# Mutating a minibinder against a LysR-family regulator

The target is a LysR-family regulatory helix-turn-helix protein from Cupriavidus, possibly a single domain of it.

Target sequence: MDQLAAMQIFTNIVDRGGCVRASEALGIPKSVIFRSIILLESQLGARLICRTTRNVRLTEEGAYYYGMCKRILSAIAEADLSEGQNQA

Starting binder sequence: SLAAFVGGFLNILRYLAKKSPELAREVLEEKLDFVIYIAGGRREEAEALARRWRRAFEELVEELEEEEEEHQ

All structures and all effects on binding described here are computed rather than measured.

## The helix faces along target Leu44, Met68 and Ile76

Round 1 mutates binder leucine 16 to lysine, in helix 1, where the leucine rests against target Ile76. The variant is predicted to bind far worse, so the starting design remains the incumbent, the best design so far and the basis for the next round. No reliable bound arrangement emerges. The likely problem is that a charged group must give up water to lie against a nonpolar surface.

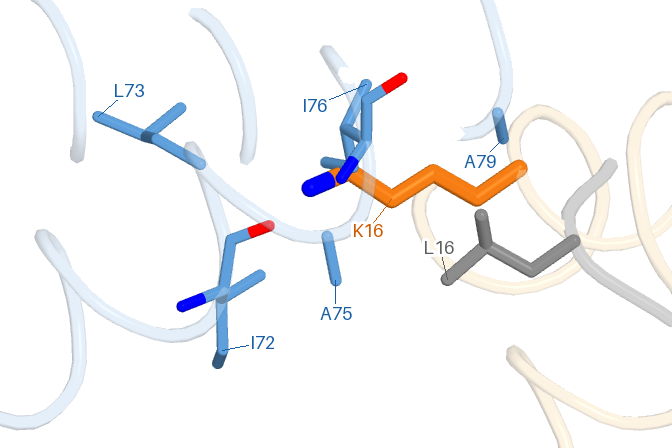
Binder leucine 16 to lysine, overlaid on the earlier pose, with the old side chain gray, the new one orange and target residues, including Ile72, Ala75 and Ile76, blue. In every panel, a dashed line is a polar contact in that particular model; the text counts only contacts that most of the models share.

Round 2 changes aspartate 33 to tyrosine and phenylalanine 34 to isoleucine in binder helix 2. Asp33 only grazes target Tyr64, whereas Phe34 sits among target Leu44, Tyr64, Tyr65 and Met68. Predicted binding is greatly reduced, and the pair is dropped. The complex cannot be placed with confidence. Losing a well-surrounded ring seems the likelier cause, but the two mutations are not tested separately.

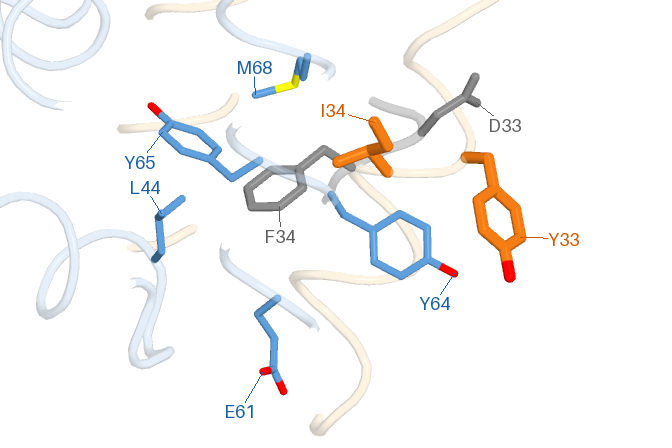
Binder aspartate 33 to tyrosine and phenylalanine 34 to isoleucine, with target Leu44, Tyr64, Tyr65 and Met68.

Round 3 takes binder glutamate 30 to tyrosine. The glutamate lies against target Met68, Arg71 and Ile72 and forms a salt bridge with the arginine. Predicted binding is essentially unchanged, and the incumbent stays. Of those partners, the tyrosine keeps only Arg71. Perhaps the salt bridge adds little, or a ring against the arginine makes up for its loss.

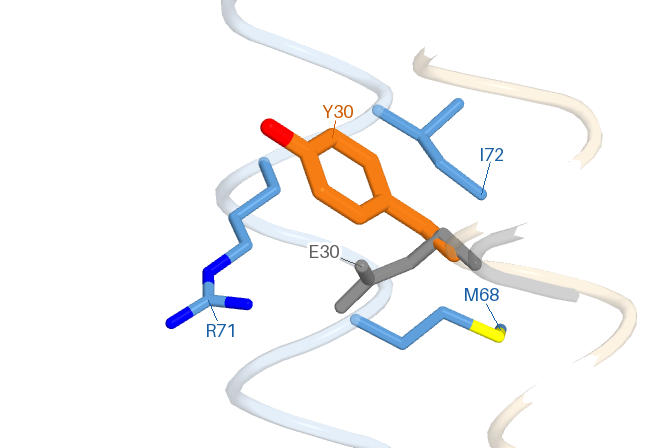
Binder glutamate 30 to tyrosine, beside target Met68, Arg71 and Ile72.

In round 4, binder phenylalanine 34 to tryptophan alters the ring held by target Leu44, Tyr64, Tyr65 and Met68. This design is predicted to bind far worse and is set aside. It has no trustworthy pose to inspect, but tryptophan is also aromatic, which suggests that the pocket selects for size and shape.

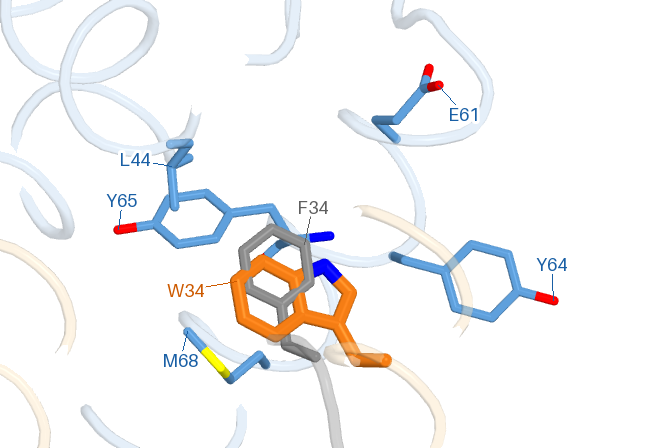
Binder phenylalanine 34 to tryptophan, among target Leu44, Tyr64, Tyr65 and Met68.

Round 5 combines binder phenylalanine 34 to methionine with tyrosine 37 to methionine. The first ring occupies that same pocket, and the second, a helical turn away, leans on target Glu61 and Tyr64. Predicted binding is sharply reduced, so both rings stay. The variant's placement is uncertain. Flexible chains may be poor substitutes for broad, rigid rings, though the loss cannot be divided between the two sites.

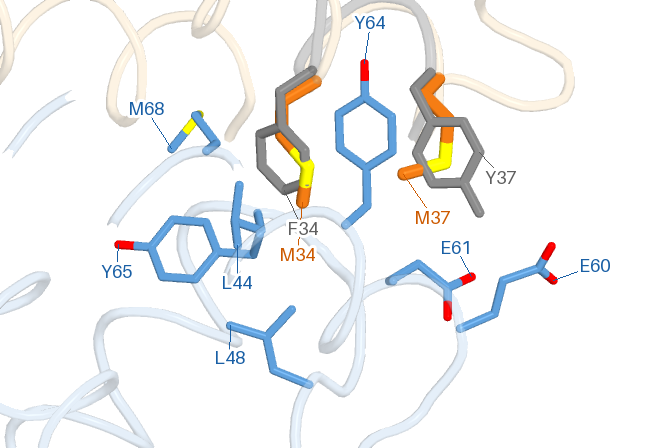
Binder phenylalanine 34 to methionine and tyrosine 37 to methionine, with target Leu44, Glu61, Tyr64 and Tyr65.

Round 6 pairs binder glutamate 30 to tryptophan with phenylalanine 34 to glutamate, replacing the salt-bridge partner of target Arg71 and the ring beside target Tyr64 and Tyr65. The result is predicted to bind far worse and is discarded. Again there is no dependable pose. A carboxylate in a hydrophobic pocket is a plausible cause, although the tryptophan may contribute.

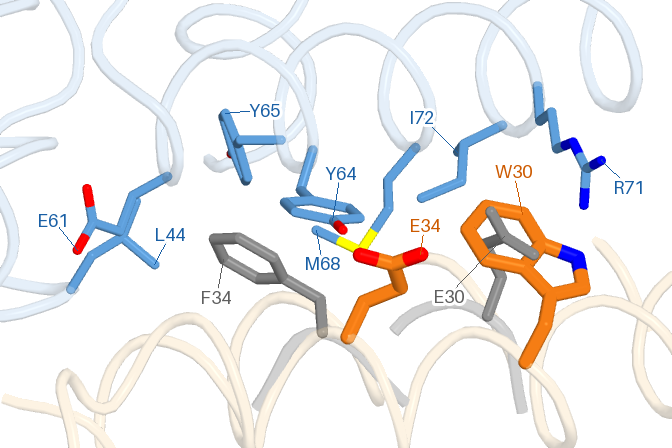
Binder glutamate 30 to tryptophan and phenylalanine 34 to glutamate, with target Tyr64, Tyr65, Met68 and Arg71.

Round 7 mutates binder phenylalanine 5 to asparagine and aspartate 33 to isoleucine. Phe5 contacts target Gln3, Leu40, Leu44 and Tyr65, while Asp33 hardly reaches target Tyr64. Predicted binding is reduced, and neither mutation is kept. The asparagine makes a backbone hydrogen bond with target Gln3, and the isoleucine settles against target Tyr64. Binder Ser1 loses its backbone hydrogen bond to target Gln43, and binder Glu30 leaves target Ile72. The new contacts probably fail to repay the ring's lost packing.

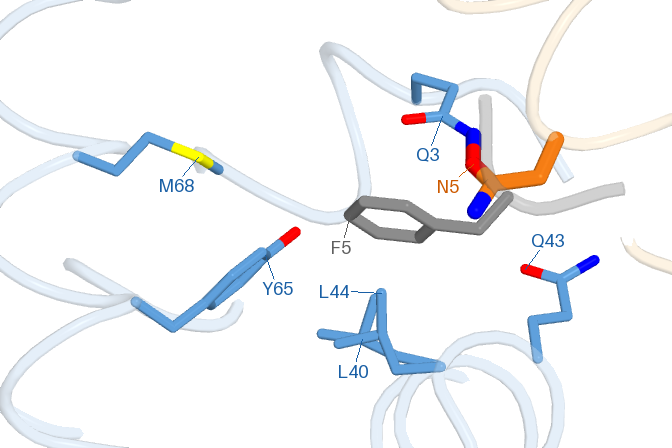
Binder phenylalanine 5 to asparagine, with target Gln3, Leu40, Leu44 and Tyr65.

## The target helix from Ile72 to Glu83

Round 8 changes binder valine 27 to phenylalanine, at a site touching target Ile72. The variant is predicted to bind worse, leaving the incumbent in place. The ring still meets Ile72, and binder Tyr15 gains target Ala79. However, binder Glu30 loses its packing against target Arg71 and Ile72, and binder Ile12 parts from target Gln3. The added bulk may push neighbouring surfaces apart.

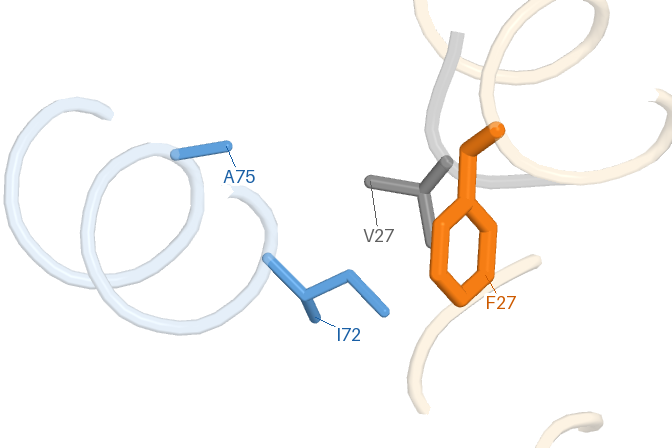
Binder valine 27 to phenylalanine, opposite target Ile72 and Ala75.

Round 9 takes binder lysine 19 to arginine. The lysine lies along target Ala79 and Glu83, forming a salt bridge with the latter. Predicted binding is improved, and this design becomes the incumbent. Arg19 touches target Glu83 without a salt bridge, so the contacts do not explain the gain.

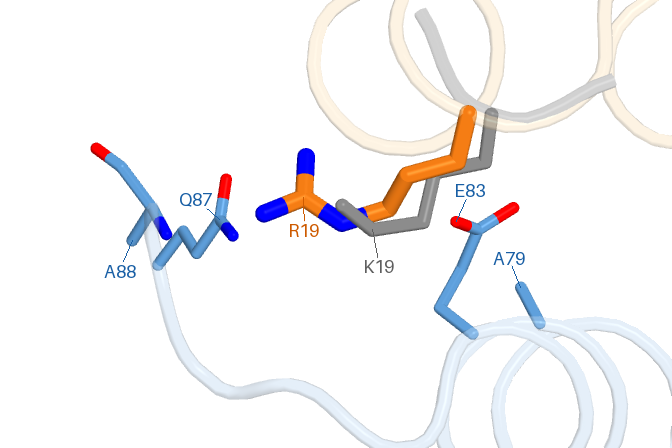
Binder lysine 19 to arginine, near target Ala79 and Glu83.

## The patches around target Leu44 and Ile72

Round 10 mutates binder leucine 2 to alanine, shortening a side chain that touches target Leu44. Predicted binding is greatly reduced, and the leucine is retained. Alanine finds no lasting partner on the target. Binder Ser1 also loses its hydrogen bond to target Gln43, while binder Phe5 and Phe9 lose target Leu40 and Gln3, respectively. The leucine appears to seat the whole beginning of helix 1.

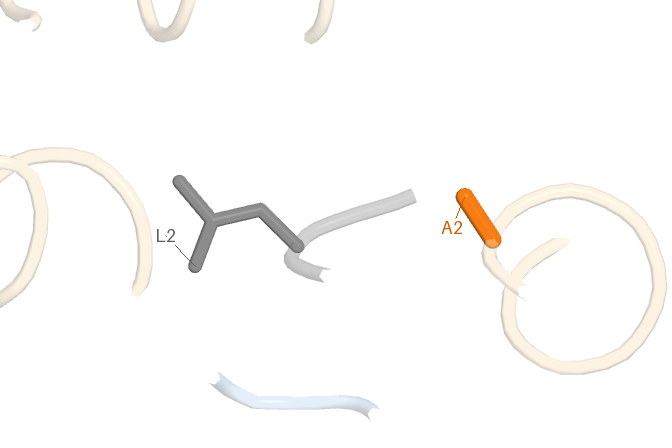
Binder leucine 2 to alanine, with the old binder overlaid on the new pose and no target residue near enough to draw.

In round 11, binder isoleucine 38 to threonine changes a contact with target Leu44 and Glu61. The mutant is predicted to bind far worse and goes no further. Its position on the target is unresolved. Threonine shares isoleucine's branch at the beta carbon but is smaller and carries a hydroxyl, which probably suits the target leucine poorly.

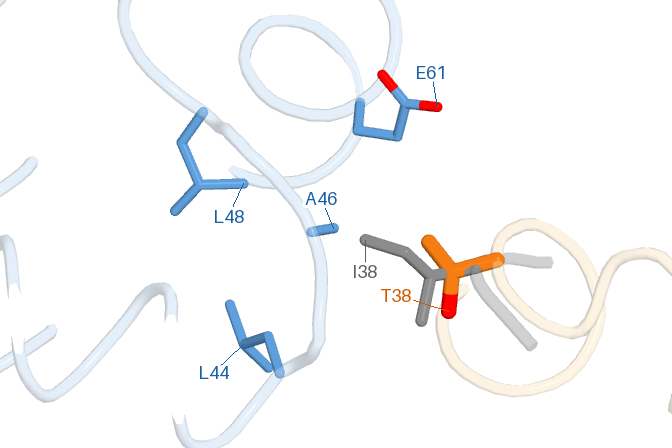
Binder isoleucine 38 to threonine, with target Leu44, Ala46, Leu48 and Glu61.

Round 12 changes binder valine 27 to alanine, again at the contact with target Ile72. This design is predicted to bind better, so Ala27 joins Arg19 in the incumbent. The alanine only brushes Ile72. Target Gln3 gains hydrogen bonds with binder Lys31 and the backbone of binder Phe5, while losing packing against binder Phe5 and Phe9; the latter also leaves target Met7. Together with round 8, this suggests that a small residue here lets the helices settle more comfortably.

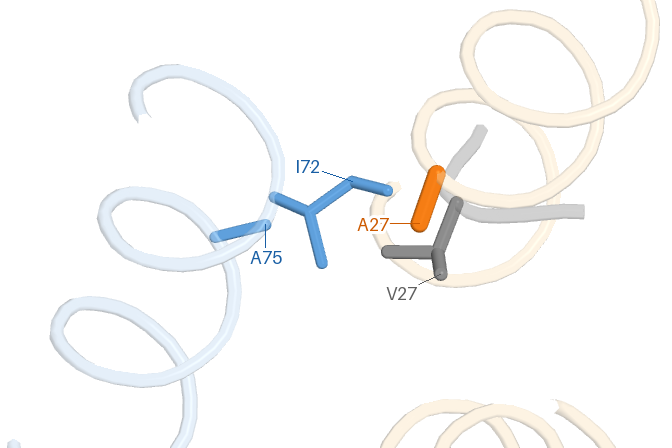
Binder valine 27 to alanine, opposite target Ile72 and Ala75.

Round 13 takes binder isoleucine 38 to valine. In the current incumbent, the isoleucine touches target Ala46 and Glu61. Predicted binding is about the same, and isoleucine stays. Valine keeps the Glu61 contact, binder Ala4 reaches target Gln43, and binder Gly7 makes a backbone hydrogen bond to target Gln3. Because valine and threonine are nearly the same shape, polarity looks like the main fault in round 11.

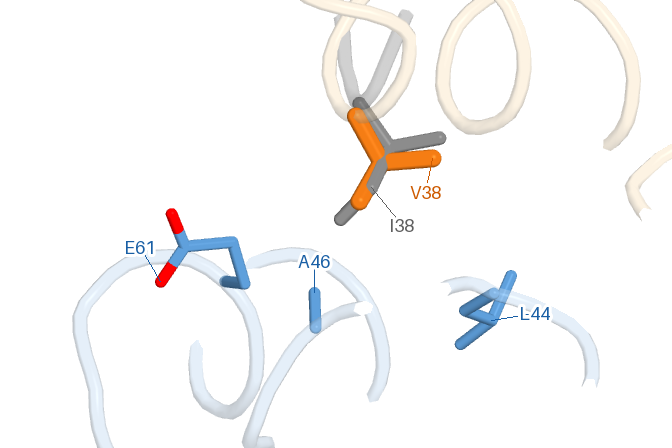
Binder isoleucine 38 to valine, with target Leu44, Ala46 and Glu61.

## Behind the interface, at its centre and along its edges

Round 14 mutates tryptophan 53 to arginine in binder helix 3, where the tryptophan has no persistent contact with the target. Predicted binding is reduced by a wide margin, and the mutation is dropped. Arginine makes no such contact either, so the interface offers no explanation. The tryptophan may support the fold that presents the other two helices.

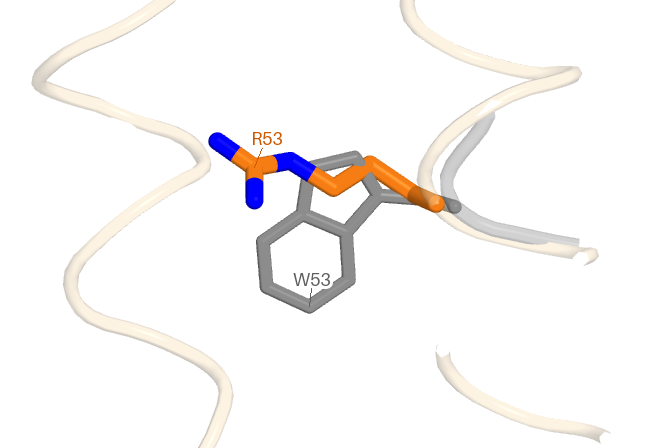
Binder tryptophan 53 to arginine, with no target residue close enough to show.

Round 15 changes binder arginine 19 to glutamine. In this incumbent, the arginine rests on target Ala79. There is no appreciable change in predicted binding, and Arg19 is kept. Glutamine touches target Ala79 and Glu83, while binder Ala4, Gly7 and Tyr15 pick up contacts with target Gln43, Gln3 and Ala79, respectively. A positive charge seems unnecessary here.

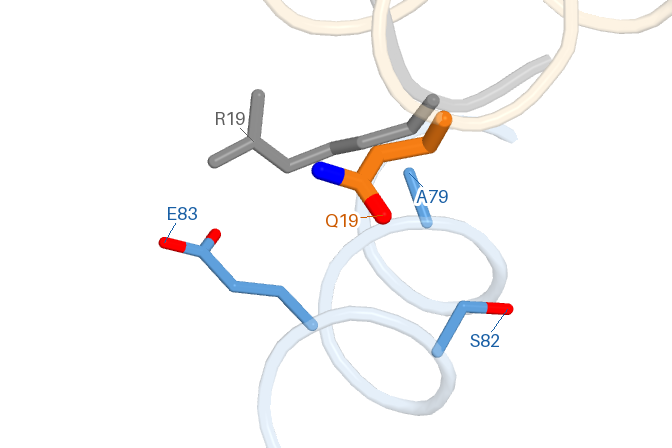
Binder arginine 19 to glutamine, beside target Ala79, Ser82 and Glu83.

Round 16 combines binder lysine 31 to isoleucine with phenylalanine 57 to valine. Lys31 hydrogen-bonds to target Gln3 and lies against target Met68, whereas Phe57, in helix 3, has no stable target partner. The design is predicted to bind far better, and both mutations enter the incumbent. Ile31 meets target Ile72, and Val57 still lacks a steady contact. Binder Phe5 and Phe9 regain packing against target Gln3, and Phe9 trades target Ile72 for Met7. Replacing a charge among nonpolar residues may let these rings fit better, but the helix 3 mutation could share the credit.

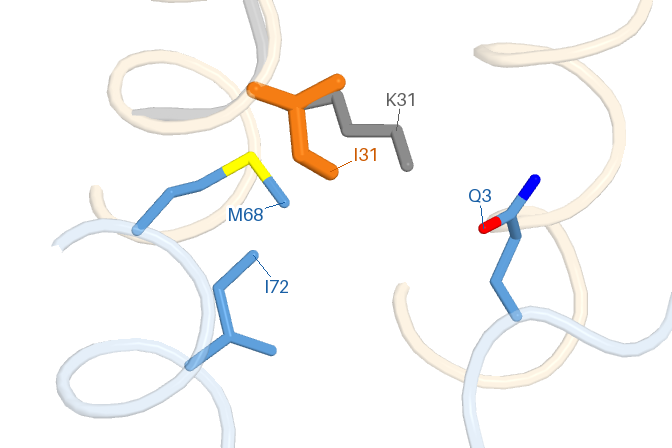
Binder lysine 31 to isoleucine, with target Gln3, Met68 and Ile72.

Round 17 takes binder isoleucine 38 to leucine, where the isoleucine now contacts target Leu44 and Glu61. Predicted binding is reduced, so the incumbent stands. Leucine keeps both partners, binder Phe5 gains target Met68, and binder Tyr37 adds packing and a hydrogen bond with target Glu60. These contacts do not account for the decline. Considering threonine and valine too, the site may prefer a side chain that is both nonpolar and beta-branched.

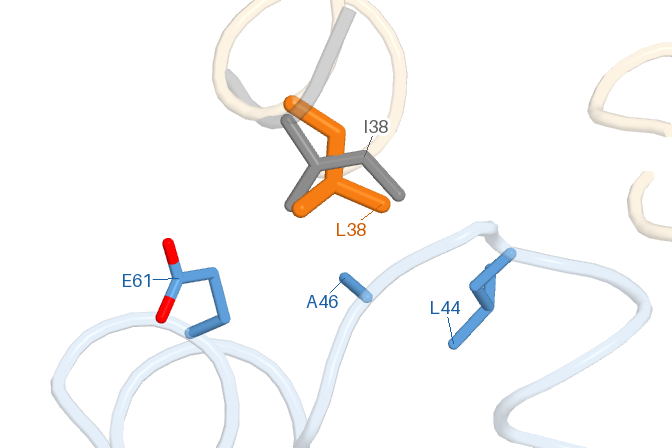
Binder isoleucine 38 to leucine, with target Leu44, Ala46 and Glu61.

## The interface as a whole

The best design comes from round 16 and is predicted to bind far better than the start, with a confidently modelled interface. It carries lysine 19 to arginine, valine 27 to alanine, lysine 31 to isoleucine and phenylalanine 57 to valine.

Final binder sequence: SLAAFVGGFLNILRYLAKRSPELAREALEEILDFVIYIAGGRREEAEALARRWRRAVEELVEELEEEEEEHQ

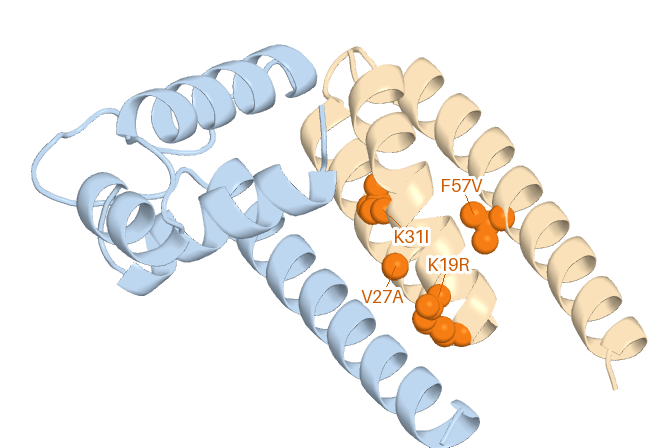
The final complex, with the target pale blue, the binder pale orange and side chains that differ from the start as orange spheres.

The predictions favor a closely fitted hydrophobic face on binder helices 1 and 2. Binder Leu2, Phe5, Phe34 and Ile38 gather around target Leu44, with binder Tyr37 beside target Tyr64. Binder Phe9, Ile12, Leu16 and Ile31 extend this face over target Met7, Met68, Ile72 and Ile76, although the first two are never mutated and Ile31 is tested only alongside Val57.

On the binder, the favored choices are leucine at 2 and 16, phenylalanine at 34 and probably at 5, a small residue at 27, and isoleucine or valine at 38. Salt bridges appear to matter less, since position 19 accepts arginine or glutamine and position 30 accepts glutamate or tyrosine. The predictions argue against putting charged or polar groups on the hydrophobic face, adding bulk at 27 or 34, trimming Leu2, and replacing Trp53 with a charged residue, even though it has no steady contact with the target.